# A minibinder for D-aminoacyl-tRNA deacylase

The target is D-aminoacyl-tRNA deacylase from Shewanella sp.: MIALIQRVSRASVVVDNQTIGAIDKGLLVLLGVEREDNREKMEKLATKVMSYRVFSDENGKMNLNLTQAGGSLLVVSQFTLAADTGRGLRPSFSGAGTPEQALGLYEEFVAFCRAQGVTTETGQFGADMKVELVNDGPVTFNLQV

The starting binder: SEKLGSITFKISDKRPVVVEAYKDGKDYYNIYFYFRKKGEPFKLVKKEKVDSKELIKLLIKAFNQ

This is the structural model for those sequences.
């Protein structure tokens, strides 16, 4: 499972000219679901994202994780959002999960982060989304389990 | 090229950049970078054929413009 994280001062998702999710300070998370993914990998990755020390402390050192910095998550599905969810074909050789698997683990990822007390906003799975963000840094990491 | 759907990223408040990703064959992506001048439609600025590893690098580059 893959999380491409971007530190933001704010971010939002717009679908059909309506803001459906928005955060202030936190992380934009582009979530990629792979064929071999399961709940254990999802929880491990979500924990890694929330624990990753990418927020500055009072001395300007990146010693704080998301929770310590009081940040929020905006979670957007990356690999399954580009798939045609209608009658289109899904390439079997990409290592990507099925749409059903991806939706399930995406929803569970969001629910897990919320259960940890983190404000977690989402995109809309399968929609054409406009993601707006203001970089904070920039700080970008590709996390994988 | 099968369209994987689209995510439009408006990154930064200074110069909006749109990034679209398309599956191109088995192991490649086409990344389309668009920008908009005030009052004009988005224009294609850059297209790159990349594999899955390079897709992540180009997305990182787009986020860090």
């Amino acid at each position: 499972m893959i999380a491409l994280i971007q530190r933001v001062s704010r971010a939002s998702v717009v679908v059909d000219n309506q803001t459906i999710g928005a955060i202030d300070k936190g992380l934009l998370v582009l979530l990629g679901v792979e064929r071999e993914d399961n709940r254990e990998k999802m929880e491990k990755l979500a924990t890694k994202v929330m624990s990753y020390r990418v927020f500055s402390d009072e001395n300007g050192k990146m010693n704080l994780n998301l929770t310590q910095a009081g940040g929020s998550l905006l979670v957007v599905s990356q690999f399954t959002l580009a798939a045609d969810t209608g009658r289109g074909l899904r390439p079997s050789f990409s290592g990507a999960g099925t749409p059903e698997q991806a939706l399930g683990l995406y929803e569970e990822f969001v629910a897990f982060c919320r259960a940890q007390g983190v404000t977690t906003e989402t995109g809309q799975f399968g929609a054409d989304m406009k993601v707006e963000l203001v970089n904070d840094g920039p700080v970008t990491f590709n996390l994988q389990v | 090229s099968e369209k994987l759907g689209s995510i439009t990223f408006k990154i930064s408040d200074k110069r909006p950049v749109v990034v679209e990703a398309y599956k191109d064959g088995k192991d490649y992506y086409n990344i389309y970078f668009y920008f908009r001048k005030k009052g004009e439609p988005f224009k294609l600025v850059k297209k790159e054929k990349v594999d899955s590893k390079e897709l992540i690098k180009l997305l990182i580059k787009a986020f860090n413009q």

Every structure here, and every gain, loss or tie in binding, is a computational estimate rather than a measurement.

## The target's T80 loop and the neighbouring strand

Is N30D/S52N predicted to bind worse than the starting design, our first reference? No, far better. Binder position 30 makes no lasting contact either way. On the binder's helix, S52 made none either, but N52 hydrogen-bonds to the backbone of target L81 and rests against A83. Its longer reach may help in this pose, though the whole binder moves and neither mutation is tested alone. This mutant becomes the reference.

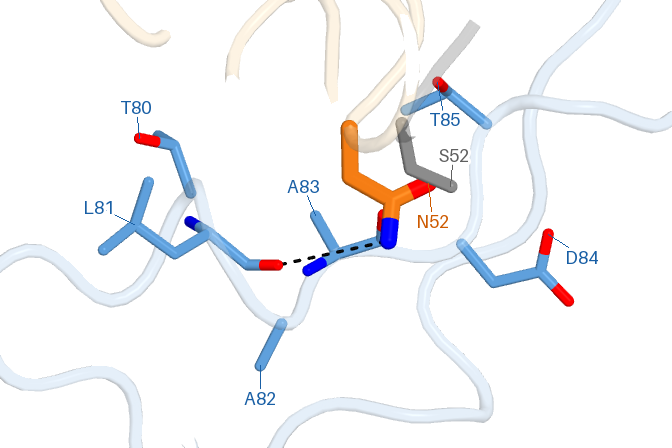
S52N near target L81 and A83, with the old side chain gray, the new one orange and target residues blue. Dashes in these pictures mark polar contacts in a single prediction; the description keeps to bonds found in a majority of the models.

Would F35Y/N52S disrupt binding? Yes, severely, in the prediction. Binder position 35 stays out of contact, while S52 gives up the hold on target L81 and A83. The binder shifts, and its S12 loses a hydrogen bond to target N135. The pairing leaves the cause uncertain.

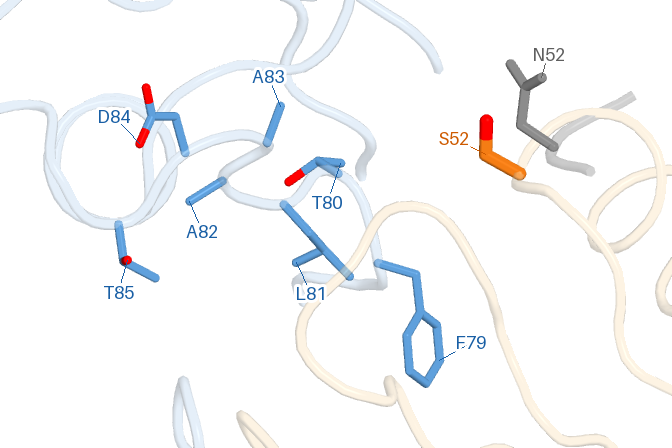
N52S beside target L81, A82 and A83.

What is the computed effect of I7V/V19T? Negative. On the binder's first strand, I7 touched target M129 and V131, whereas the shorter valine reaches only V131. T19 adds a hydrogen bond to target Q78, which may not repay the lost hydrophobic contact.

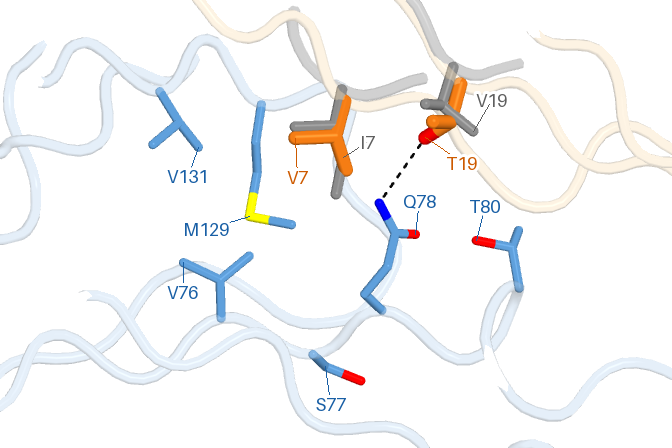
I7V/V19T with target Q78, M129 and V131.

## The helix and the tip of the first strand

Would you expect D30L/F63L to help the binder engage the target? No, it should hinder engagement. Binder position 30 remains uninvolved. F63, on the helix, lay against target Q6, L30 and L133; leucine keeps Q6 and gains target L4 but loses the other leucines. An aromatic ring plausibly fills this hydrophobic patch better.

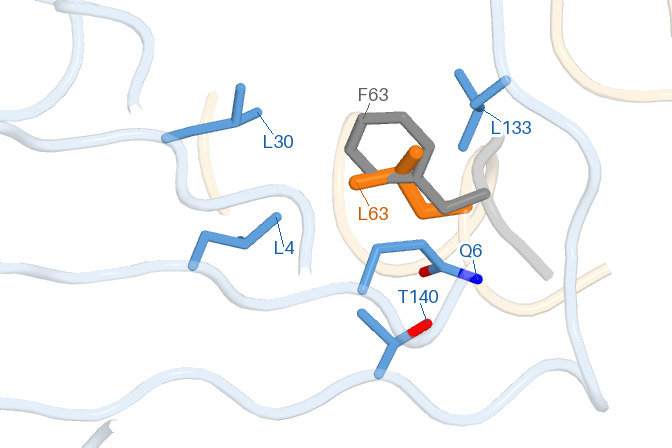
F63L among target L4, Q6, L30 and L133.

Suppose I11L/L55Q were introduced. What would happen to binding? It would probably weaken sharply. Binder I11 touched target L133 and binder L55 touched T80, but the mutant cannot be placed reliably, so its contacts are unknown. Leucine favors strands less than isoleucine does, and glutamine makes a greasy position polar; either could matter.

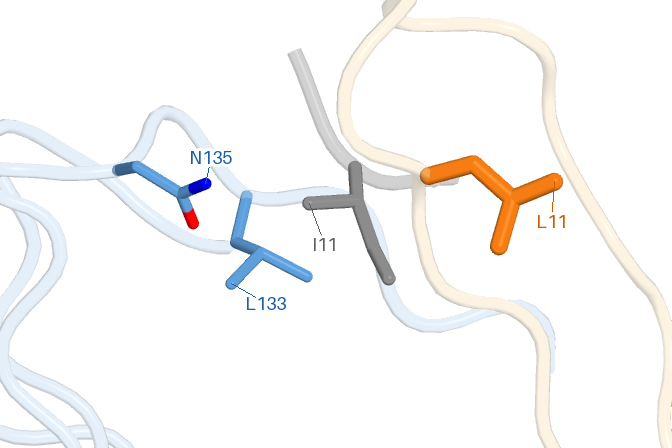
I11L, overlaid on the earlier pose, near target L133 and N135.

How does S12N/E20R affect recognition of the target? Recognition is predicted to suffer. Binder N12 keeps the serine's hydrogen bonds to target L133 and N135, and position 20 stays clear. The binder moves and its A21 leaves target F79, but the mutated residues' own contacts do not explain the decline.

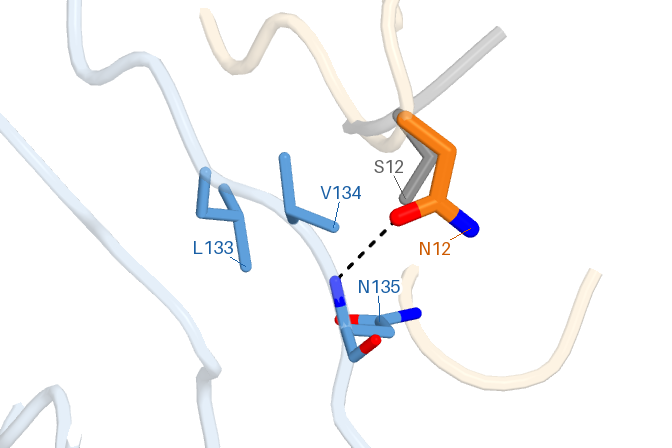
S12N alongside target L133, V134 and N135.

## Around target F79 and T80

Is A21E/I31L predicted to bind worse than the reference? Yes, much worse. On the binder's sheet, A21 sat against target F79, whereas glutamate only grazes Q78 and T80. L31 loses the isoleucine's contacts with target T80 and T85, and binder Y29 also leaves F79. A long, charged side chain may fit poorly beside that ring.

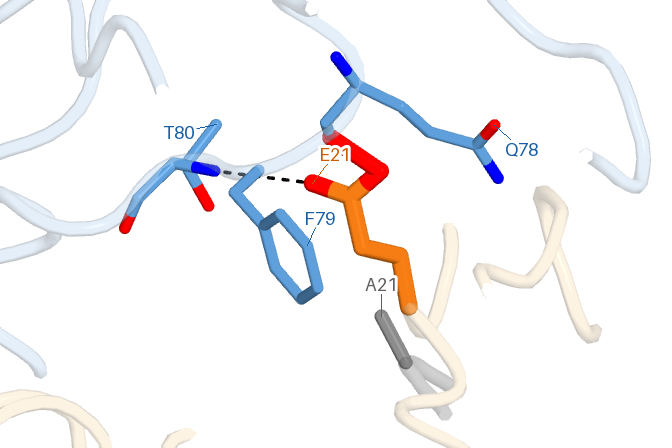
A21E beside target Q78, F79 and T80.

Would N52D/L55K disrupt binding? Yes, the predicted disruption is large. Binder N52 donated a hydrogen bond to the backbone of target L81, which aspartate normally cannot do, and lysine puts a charge where L55 met target T80. With no dependable model of the complex, these remain possible explanations only.

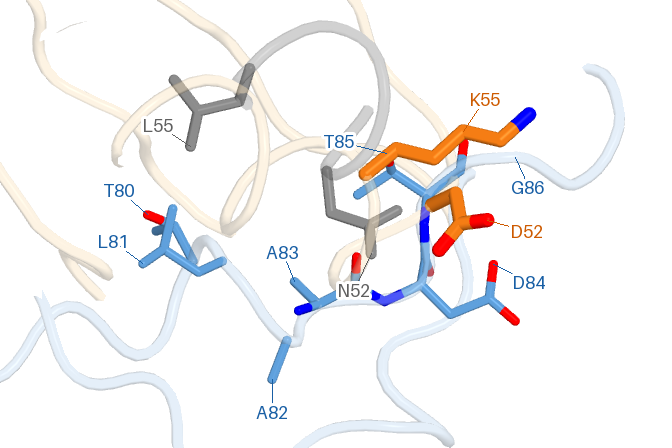
N52D/L55K, overlaid on the earlier pose, along target T80 to G86.

What is the modelled effect of A21R/L55F, in brief? Strongly negative. Binder position 21 trades target F79 for T80, and position 55 trades T80 for L81. Both charges have now fared badly at 21, as has every replacement for L55. That suggests a snug fit for alanine and leucine, although each mutation had a partner.

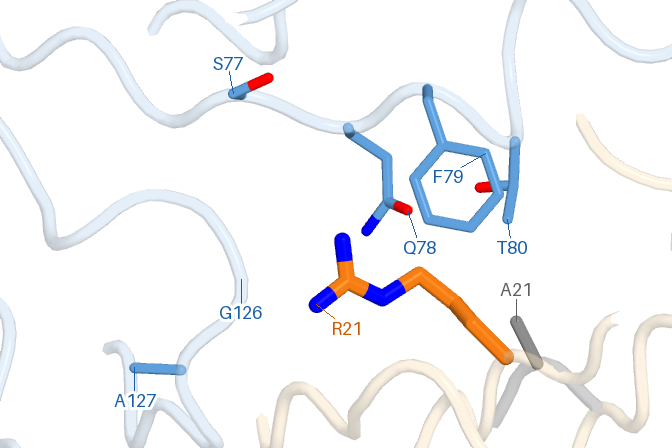
A21R near target F79 and T80.

## Across the binder's sheet

Would you expect P16I/F33M to help the binder engage the target? Yes, it should help. Neither binder position holds a contact before or after, so the effect is presumably indirect; isoleucine suits a strand better than proline, for instance. The binder resettles: its K3 forms a salt bridge with target D128, its L4 meets F125, and its S6 pairs backbones with A127, while its I11 leaves L133. Both mutations join the reference.

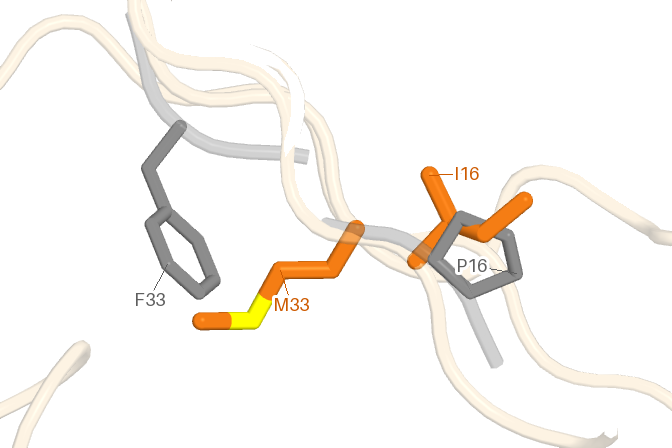
P16I/F33M, with no target residue near enough to draw.

Suppose K10E/N64P were introduced. What would happen to binding? It would probably weaken. Binder K10 formed a salt bridge with target E132. Glutamate bridges to target K130 instead, but sits near the like-charged E132 and loses the backbone bond to L133. At the helix end, proline forfeits N64's hydrogen bond to target T140. Either loss could contribute.

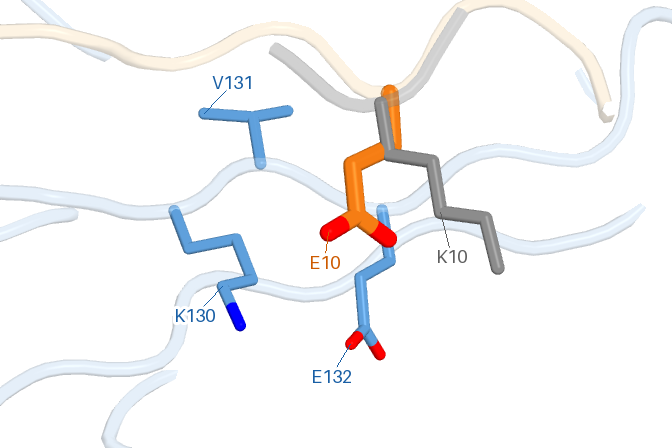
K10E opposite target K130, V131 and E132.

What does Y29R/I60R do to recognition of the target? Predicted recognition suffers. Binder Y29 lay against target F79 and hydrogen-bonded to the backbone of T80; arginine touches only A83. Binder R60 keeps the isoleucine's contact with target L4, but brings charge to a hydrophobic spot. The binder also shifts, losing its contacts with target F125 and A127.

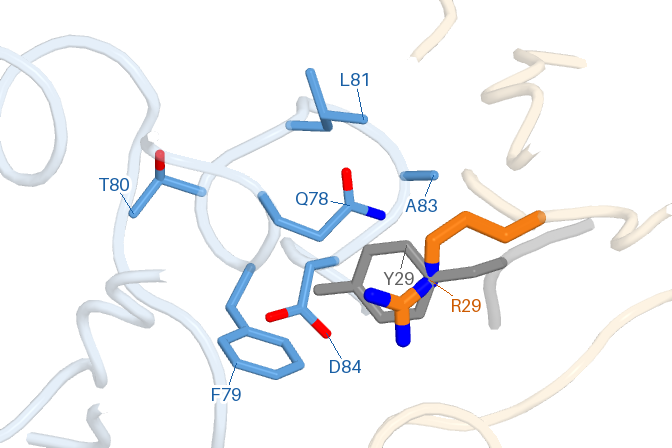
Y29R near target F79, T80 and A83.

Is F35Y alone predicted to bind worse than the reference? No, they are comparable. Neither ring engages the target, so the added hydroxyl appears to matter little. The reference keeps F35.

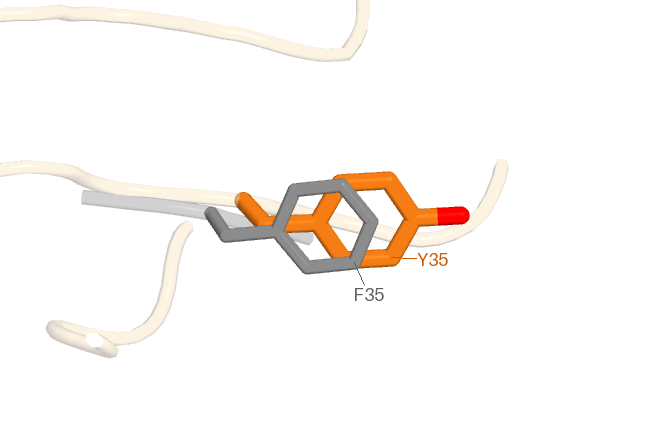
F35Y, with no target residue within drawing range.

## The target's loops and hydrophobic face

Would N52S alone disrupt binding? No, it is predicted to enhance it. Binder N52 now touched target L81 and A82 and hydrogen-bonded to the A82 backbone. Serine keeps only L81, while binder L4 gains target P99. The smaller residue may let this pose settle better. The same mutation fared far worse alongside F35Y, before P16I/F33M, so the preference at 52 seems to depend on context. This mutant becomes the reference.

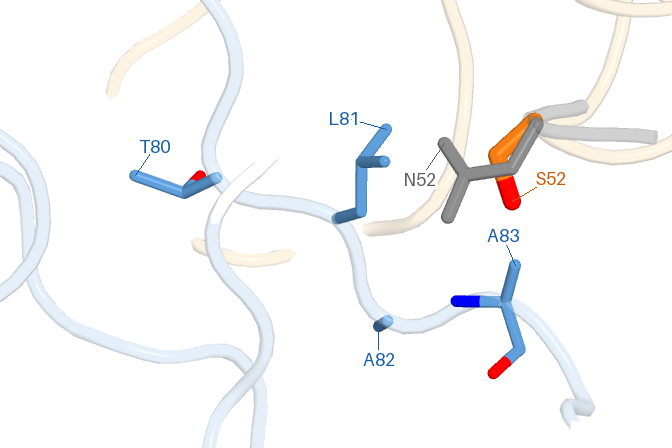
N52S next to target L81 and A82.

What is the computed effect of D27Y/I56V? Negative. In a binder loop, position 27 exchanges target A82 for A96. On the helix, the shorter V56 keeps target N142 but loses I2. Binder L4 and S6 also let go of target P99, F125 and A127, suggesting that the disturbance spreads.

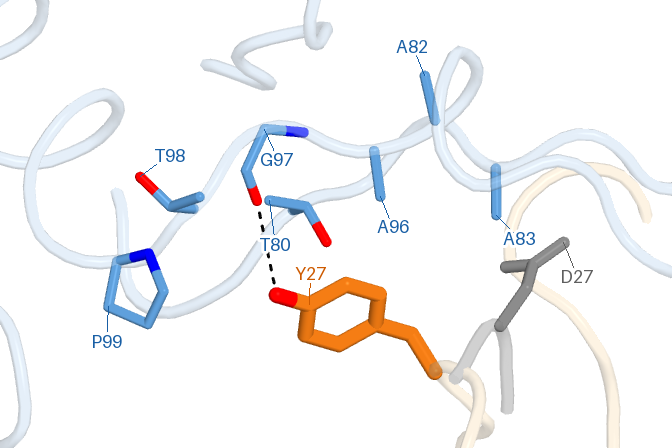
D27Y near target A82, A96 and P99.

Would you expect L59Y/F63E to help the binder engage the target? No, it should hinder engagement greatly. Binder L59 and F63 both covered target L4, with F63 also reaching Q6 and L133. The mutant has no trustworthy placement, but extra bulk and a negative charge are plausibly ill suited to this largely hydrophobic patch.

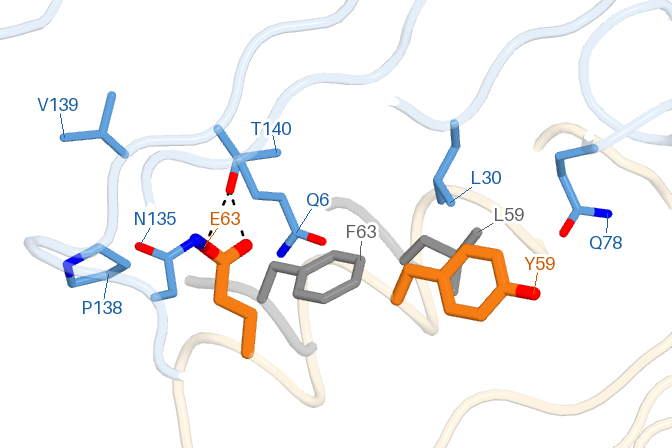
L59Y/F63E near target Q6, L30 and T140.

Suppose I7L/D27H were introduced. What would happen to binding? It would probably weaken a great deal. Binder I7 nestled among target Q78, F79, M129 and V131; leucine gains V76 but loses F79 and V131. H27 leaves target A82 and only skims F93, and binder K3 and L4 lose their partners. Together with I7V, this hints that isoleucine's shape matters, though neither mutation was isolated.

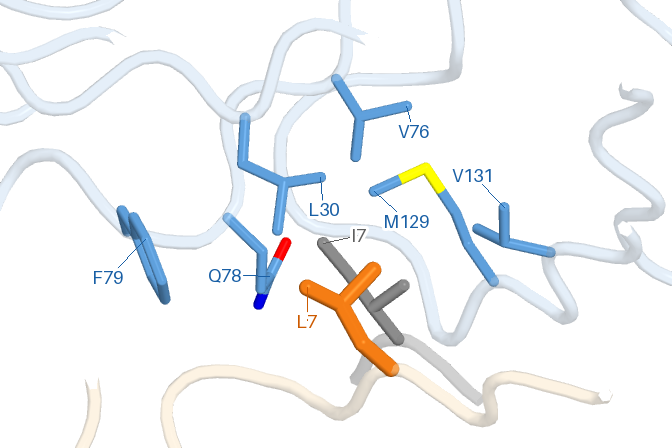
I7L among target V76, F79, M129 and V131.

## The whole interface

The best design carries P16I/N30D/F33M, with serine restored at 52. It has a confidently modelled interface and is predicted to bind far better than the start, although none of its changed residues holds a direct target contact.

Its sequence is: SEKLGSITFKISDKRIVVVEAYKDGKDYYDIYMYFRKKGEPFKLVKKEKVDSKELIKLLIKAFNQ

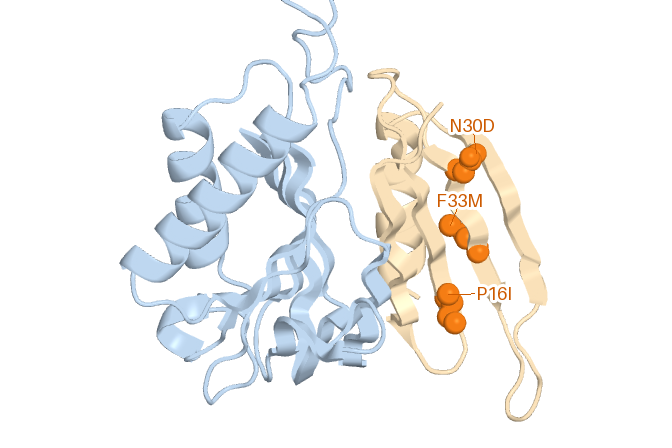
The final complex, with the target pale blue, the binder pale orange and side chains that differ from the start as orange spheres.

The predictions favor a binder strand, residues 6 to 10, that pairs its backbone with target A127 to L133. Along it, binder I7 and F9 supply hydrophobic contact around target V131, and binder L4 meets P99 and F125. Positive charges at binder K3 and K10 complement target D128 and E132.

Around target F79, they favor a small residue at binder position 21, an aromatic at 29 and leucine at 55. On the helix, hydrophobic I56, L59, I60 and aromatic F63 cover target I2, L4 and L133. Position 52 suits serine in the final pose, though asparagine was favored earlier.

Most mutations came in pairs, so the cautions are tentative: avoid charge at binder positions 21, 29, 55, 60 and 63, charge reversal at 10, and shortening or reshaping I7. Sheet positions away from the target remain worth varying, since they may change how the whole binder sits.